Mutations in a minibinder against a RelE/StbE family toxin

The target is a RelE/StbE family mRNA interferase, the toxin of a type II toxin-antitoxin system from the Microgenomates group. The site spans its N-terminal strand, the two helices that follow and the adjoining loops.

Target sequence: MLKIKNTGRFDKEYRLLVQDNPELAGLVTKQVELFVKNPKDTRIRNHKLTKSMLGKWAFGVTGDIRIVYEWQGKNVVRFLAIGGHSEVYN

Starting design, a 64-residue minibinder: MSEAEKKMDELMEELQPGHPAEEFIAALEFYGIIIKEIKENGEPSEETNEKFDKFVEAVLAKRQ

Computed backbone of the complex, before any changes:
């Protein structure tokens, strides 16, 4: 069973996104459910990051929005950020 | 910030050390429902408040 940790950054970014558009919450939970069921599901476009983000991963939510995360063991992931391309890779 | 929003922020803080994915997903979903109902109706519905209170109680009970 996958365990998820969140960070203060992820929490703040998620809150701002949902306050701006509450419908995003359903899209986020849908994609996180797909990720939990099978991280290799092609619908979420899960992929490793490179360069300054080496060792981290991202999967898509909708449009330009993605979640950046890292593995902290076999069954533990830590969600680091959520948002558009220009927001999450800084 | 509404009382429901404050309660949700406190729940997310409690989840940061890590929880089963189902609890995390449910918390994210509740936040969306609460915010949507506040925007549409000025406050969460009684049904949403009752469901959220039970969820928070269950999560916090496991942490004691």
């Amino acid at each position: 069973m996958l365990k998820i940790k969140n960070t203060g950054r992820f929490d703040k970014e998620y809150r701002l996104l949902v306050q701006d558009n509450p419908e995003l919450a359903g899209l986020v939970t849908k994609q996180v459910e797909l990720f939990v069921k099978n991280p290799k599901d092609t619908r979420i476009r899960n992929h490793k990051l490179t360069k300054s983000m080496l060792g981290k991963w991202a999967f898509g939510v909708t449009g330009d929005i993605r979640i950046v995360y890292e593995w902290q063991g076999k069954n533990v992931v830590r969600f680091l950020a959520i948002g558009g391309h220009s927001e999450v890779y800084n | 910030m509404s009382e429901a929003e404050k309660k949700m922020d406190e729940l997310m803080e409690e989840l940061q050390p890590g929880h089963p994915a189902e609890e995390f997903i449910a918390a994210l979903e509740f936040y969306g429902i609460i915010i949507k109902e506040i925007k549409e109706n000025g406050e969460p519905s009684e049904e949403t408040n009752e469901k959220f209170d039970k969820f928070v109680e269950a999560v916090l009970a496991k942490r004691q």

The binder lays its second helix against the target's helices, while its first helix and the connecting loop meet the region around the strand. All structures and binding effects here come from computation, not experiment. Each variant is made from the incumbent, the best design so far, and compared with it.

Mutating binder alanine 21 to leucine gives a far poorer predicted binder. Ala21, at the start of the second helix, sits against target Leu2, Ile4 and Val36 and shares a backbone hydrogen bond with Leu2. Leucine keeps only the Val36 contact, and nearby hydrogen bonds to target Asn6 and Asp11 disappear. The larger side chain probably holds the two backbones apart.

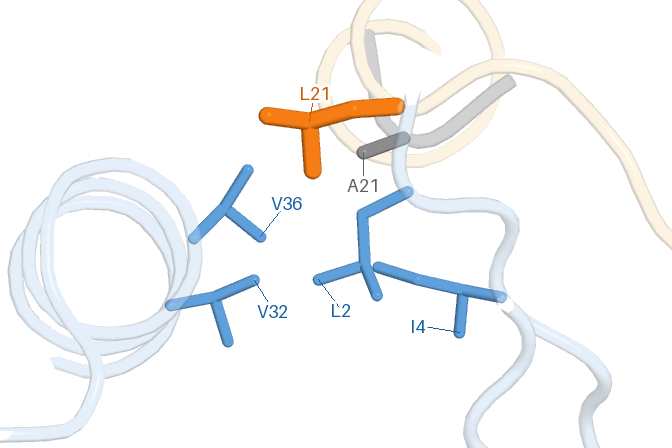
Binder alanine 21 to leucine, with the old side chain gray, the new one orange, and target Leu2, Ile4, Val32 and Val36 blue. The close-ups each come from a single predicted structure, whose polar contacts are dashed; some don't hold up in repeat predictions, and the text doesn't count them.

Glycine 32 to tryptophan, midway along the binder's second helix, ranks worse. Glycine only grazes target Val18, Pro22 and Ala25. Tryptophan makes fuller contact with Val18 and Ala25, but the salt bridge from binder Lys36 to target Glu23 is lost, suggesting that the bulky ring fits at its neighbor's expense.

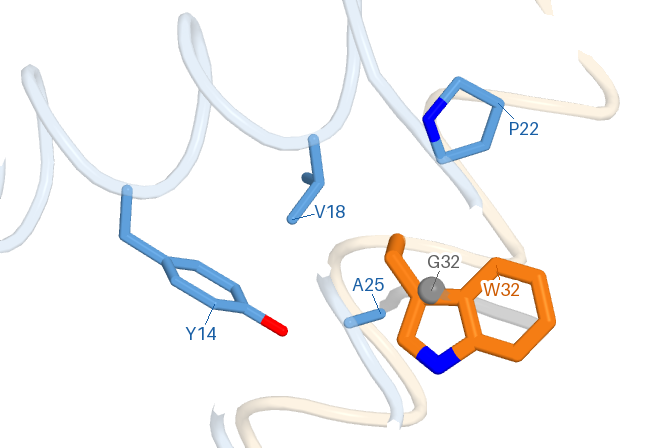
Glycine 32 to tryptophan, with target Tyr14, Val18, Pro22 and Ala25.

In the binder's loop, glutamine 16 to arginine is predicted to be beneficial. Both residues rest against target Asn6 and form a backbone hydrogen bond with it, but glutamine's hydrogen bond to target Asp11 becomes a salt bridge. A positive charge beside that carboxylate is the likely advantage. This variant becomes the incumbent.

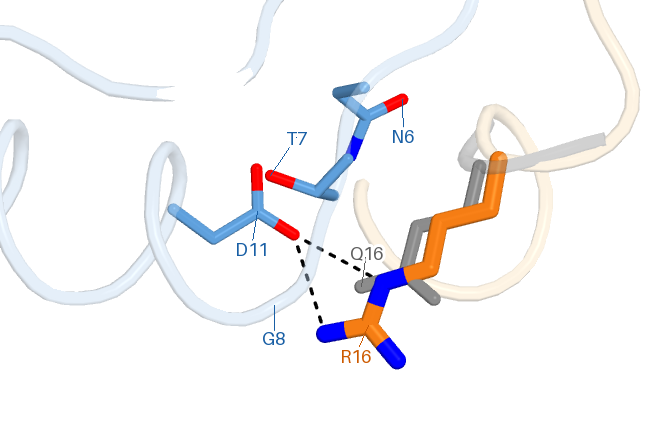
Glutamine 16 to arginine, with target Asn6, Thr7, Gly8 and Asp11.

A variant combining arginine 16 to glutamine, tyrosine 31 to alanine and lysine 39 to threonine ranks far worse. The salt bridge to target Asp11 goes. Binder Tyr31 lies against target Tyr14, Arg15 and Val18 and hydrogen bonds to Gln19, whereas alanine hardly reaches Tyr14. Threonine gives up lysine's hydrogen bonds to the target backbone at Gln19 and Asp20. With all these losses together, no single mutation can take the blame.

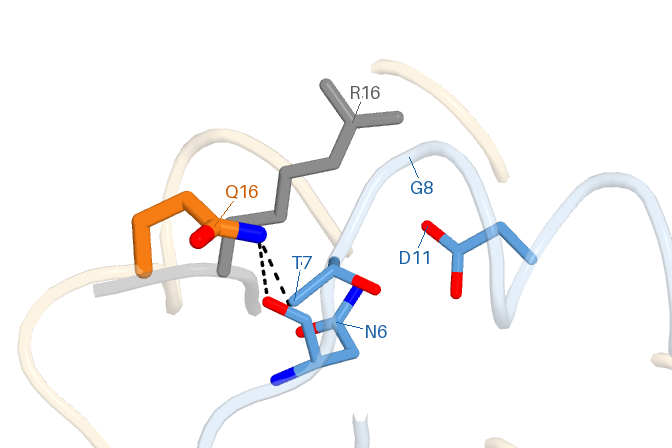
Arginine 16 to glutamine, with target Asn6, Thr7, Gly8 and Asp11.

With isoleucine 25 to glutamate, the binder is predicted to bind much more weakly. Its Ile25, in the second helix, covers target Thr29, Val32 and Glu33. Glutamate loses Thr29 and brings a negative charge close to Glu33. Repulsion and the cost of partly burying a carboxylate probably both contribute.

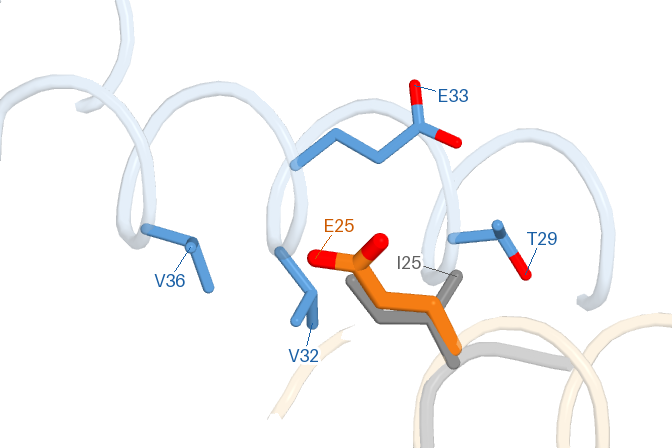
Isoleucine 25 to glutamate, with target Thr29, Val32, Glu33 and Val36.

Arginine 16 to threonine is computed to be unfavorable. The short, neutral side chain only brushes target Lys5 and Asn6, giving up the hydrogen bond to Asn6 and the salt bridge to Asp11. Binder Tyr31 and Lys39 also lose some contacts. The result fits a preference for length and positive charge at this loop position.

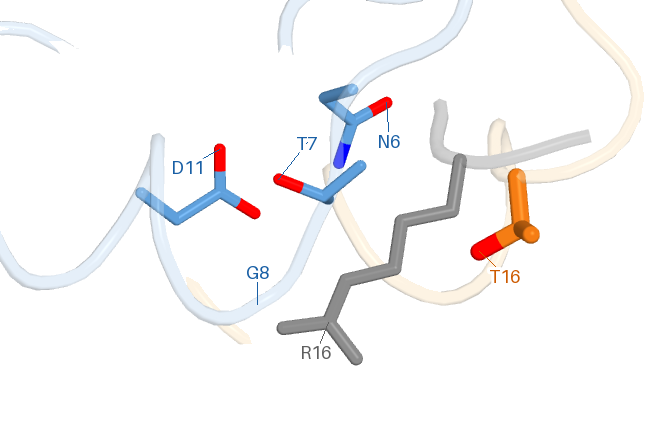
Arginine 16 to threonine, with target Asn6, Thr7, Gly8 and Asp11.

Together, aspartate 9 to glutamine, phenylalanine 24 to lysine and leucine 28 to valine are predicted to be strongly deleterious. In the incumbent, Asp9 on the first helix pairs with target Arg15. On the second, Phe24 nestles among target Ile4, Asn6, Phe10 and Phe79, and Leu28 meets target Tyr14 through side-chain contact and a backbone hydrogen bond. The variant cannot be placed reliably on the target, so its contacts are unknown. Lysine in a mostly nonpolar patch is a plausible cause, though the other mutations may matter as much.

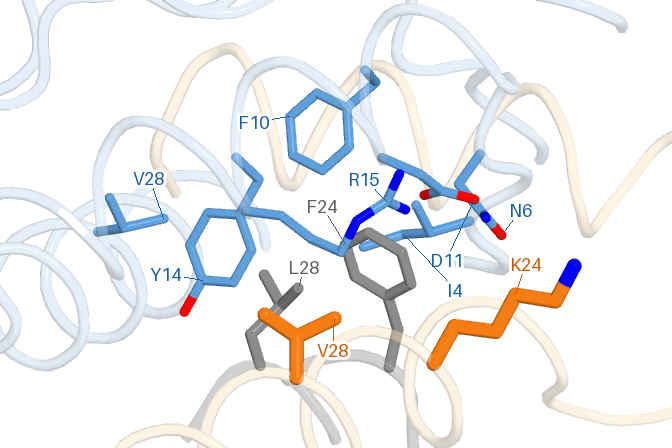
Phenylalanine 24 to lysine and leucine 28 to valine, overlaid on the incumbent's pose, with target Ile4, Asn6, Phe10, Asp11, Tyr14, Arg15 and Val28.

Changing binder tyrosine 31 to glycine makes a poorer predicted binder. The ring's contacts with target Tyr14, Arg15, Val18 and Gln19 vanish, and glycine offers nothing lasting in return. Binder Met12 and Arg16 also lose their backbone hydrogen bonds to target Asn6. Lost surface coverage is the likely reason, and glycine may loosen the helix as well.

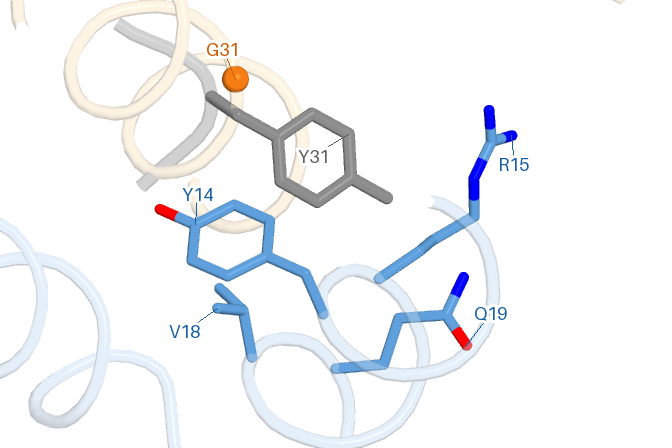
Tyrosine 31 to glycine, with target Tyr14, Arg15, Val18 and Gln19.

The combination of histidine 19 to tryptophan, phenylalanine 24 to isoleucine and lysine 39 to glutamine ranks better. In the binder's loop, Trp19 keeps histidine's backbone pairing with target Ile4. Of phenylalanine's partners, isoleucine retains only target Ile4. Glutamine still meets target Pro22 and the backbone of Gln19, but not Asp20. Binder Arg16 gains a hydrogen bond to the backbone of target Thr7, while binder Met12 loses contacts. These shifts do not readily explain the improvement. All three mutations pass into the new incumbent.

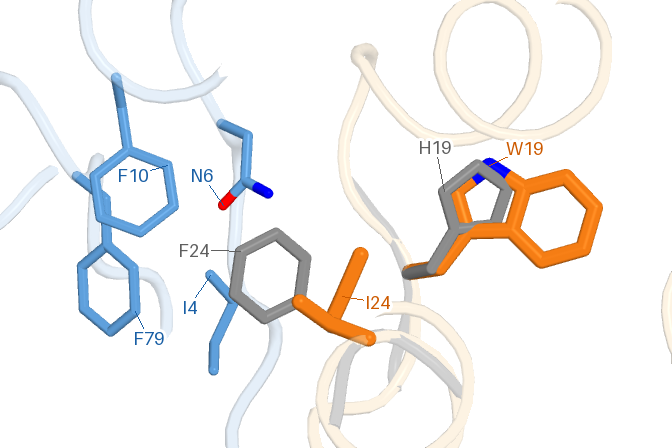
Phenylalanine 24 to isoleucine and histidine 19 to tryptophan, with target Ile4, Asn6, Phe10 and Phe79.

Reverting binder glutamine 39 to lysine is predicted to be neutral. Lysine restores the hydrogen bond to the backbone of target Asp20, to no evident benefit, so Gln39 stays. The preceding gain therefore probably comes from binder Trp19, Ile24 or both.

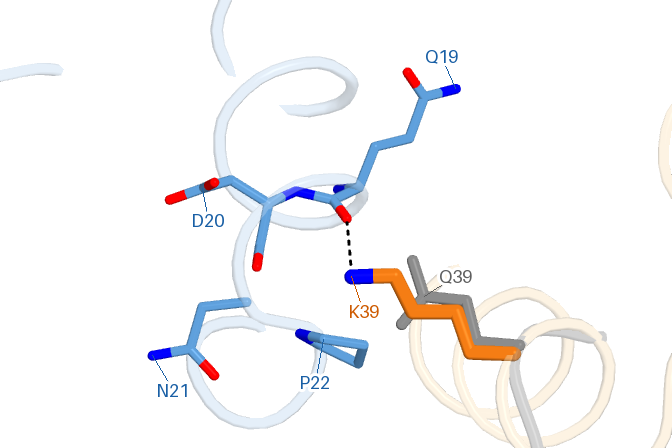
Glutamine 39 to lysine, with target Gln19, Asp20, Asn21 and Pro22.

Proline 20 to alanine, just before the binder's second helix, ranks worse. Proline has only glancing contact with target Met1, Leu2 and Lys3, and alanine with the first two. So small a difference in contacts does not account for the result.

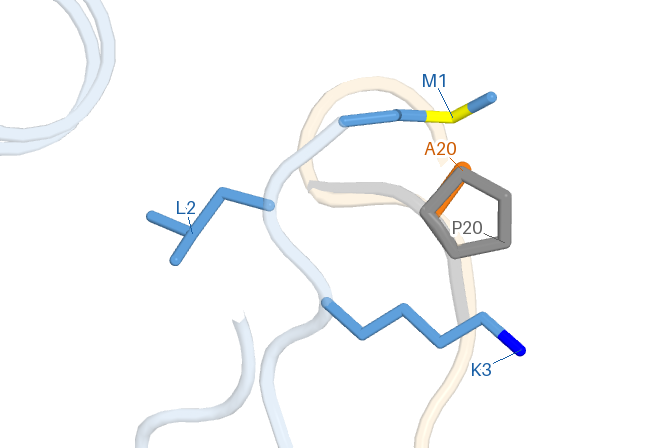
Proline 20 to alanine, with target Met1, Leu2 and Lys3.

A variant with arginine 16 to lysine, proline 17 to glutamate and glutamine 39 to isoleucine ranks about the same. Lysine remains near target Asp11 but lacks arginine's salt bridge and hydrogen bonds. Either residue at binder position 17 merely skims target Lys5, and isoleucine keeps the contact with target Pro22 while losing the hydrogen bond to Gln19. Binder Met12 regains contact with target Asp11. A nearby positive charge may suffice at position 16, or the mutations may offset one another. None is carried forward.

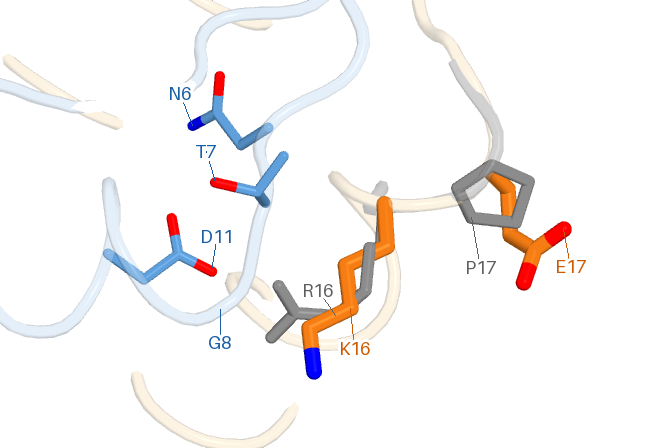
Arginine 16 to lysine and proline 17 to glutamate, with target Asn6, Thr7, Gly8 and Asp11.

Tyrosine 31 to histidine is predicted to weaken binding. The smaller, more polar ring still lies against target Tyr14 and Arg15, but loses Val18 and the hydrogen bond to Gln19. Taken with the glycine variant, this suggests that the position benefits from tyrosine's full reach along the target helix.

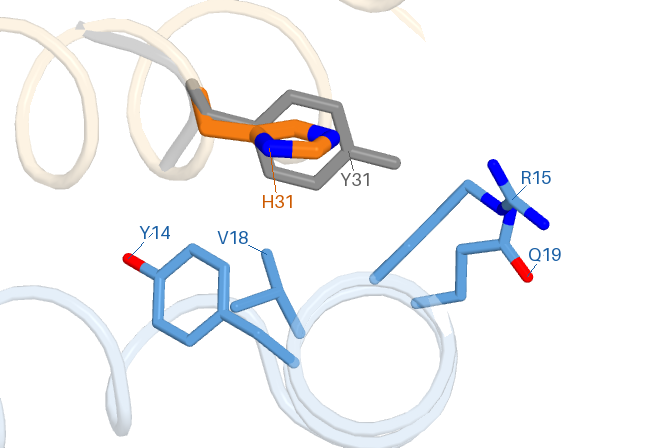
Tyrosine 31 to histidine, with target Tyr14, Arg15, Val18 and Gln19.

On the binder's second helix, glutamate 29 to glutamine is computed to make little difference. Glutamate sits at the fringe of target Tyr14 and Thr29, and glutamine settles more closely against Thr29. Neither the charge nor the added contact appears important, and the incumbent keeps Glu29.

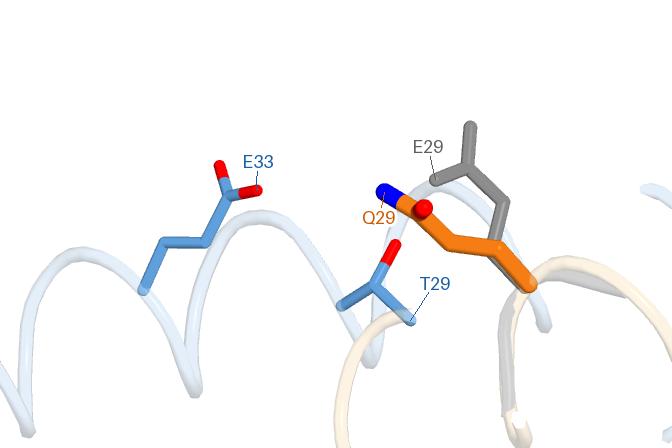
Glutamate 29 to glutamine, with target Thr29 and Glu33.

Combining aspartate 9 to glutamate, arginine 16 to glutamine and leucine 28 to lysine yields a far poorer predicted binder. The original residues engage target Arg15, Asp11 and Tyr14, respectively, and the variant has no trustworthy modelled arrangement to compare. Removing the charge opposite Asp11 and replacing Tyr14's hydrophobic partner could both hurt. Both variants that fail to settle on the target alter binder Asp9 and Leu28, but neither position is tested alone.

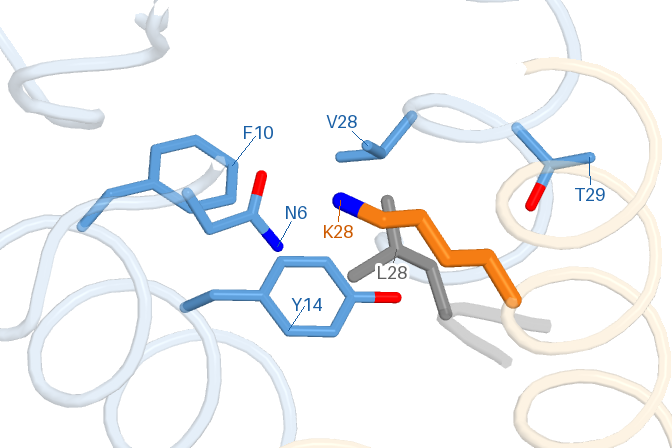
Leucine 28 to lysine, with target Asn6, Phe10, Tyr14, Val28 and Thr29.

With proline 20 to aspartate, the binder is predicted to bind more tightly. Where proline scarcely meets the target's N-terminus, aspartate forms a salt bridge with target Lys3. Binder Met12 also gains contacts with target Asn6 and Asp11, although binder Arg16 loses its hydrogen bond to target Thr7 and binder Ala21 its side-chain contact with target Leu2. Since alanine here ranks worse, the benefit probably comes from the charge pair rather than from removing proline. The mutation is kept.

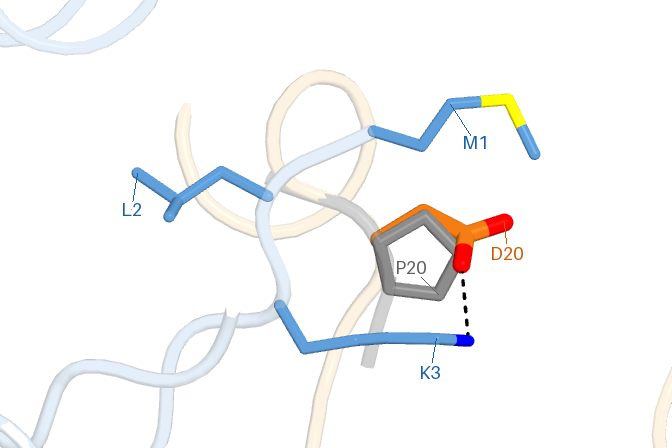
Proline 20 to aspartate, with target Met1, Leu2 and Lys3.

This last incumbent is the best design overall, ranking far better than the start, with a confidently predicted interface. It carries glutamine 16 to arginine, histidine 19 to tryptophan, proline 20 to aspartate, phenylalanine 24 to isoleucine and lysine 39 to glutamine.

Final sequence: MSEAEKKMDELMEELRPGWDAEEIIAALEFYGIIIKEIQENGEPSEETNEKFDKFVEAVLAKRQ

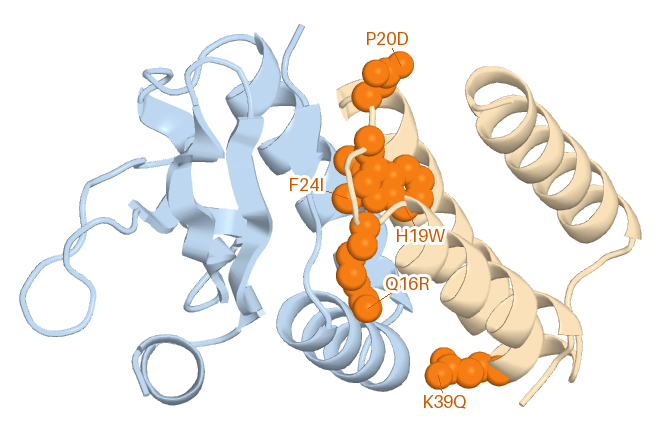
The final complex, with the target pale blue, the binder pale orange and side chains that differ from the start as orange spheres.

Against this target, the predictions favor a largely nonpolar face on the binder's second helix. That means a small residue at 21, where the backbone pairs with target Leu2, a hydrophobic one at 25 against target Val32, and tyrosine at 31 across target Tyr14, Arg15 and Val18. Binder Ile24, Leu28 and Ile35 complete the face, meeting target Ile4, Tyr14 and Val18, though their separate contributions are untested. The same caveat applies to binder Trp19, whose backbone pairs with the target strand.

Around that face, the predictions favor complementary charges, most clearly binder Arg16 opposite target Asp11 and binder Asp20 opposite target Lys3. The best design also retains salt bridges from its Asp9 and Lys36 to target Arg15 and Glu23, while its positions 29 and 39 appear tolerant. The changes to avoid in the binder, as computed, are bulk at 21 or 32, a negative charge at 25, a smaller residue at 31, a short neutral residue at 16, alanine at 20 and, less certainly, lysine at 24 or 28.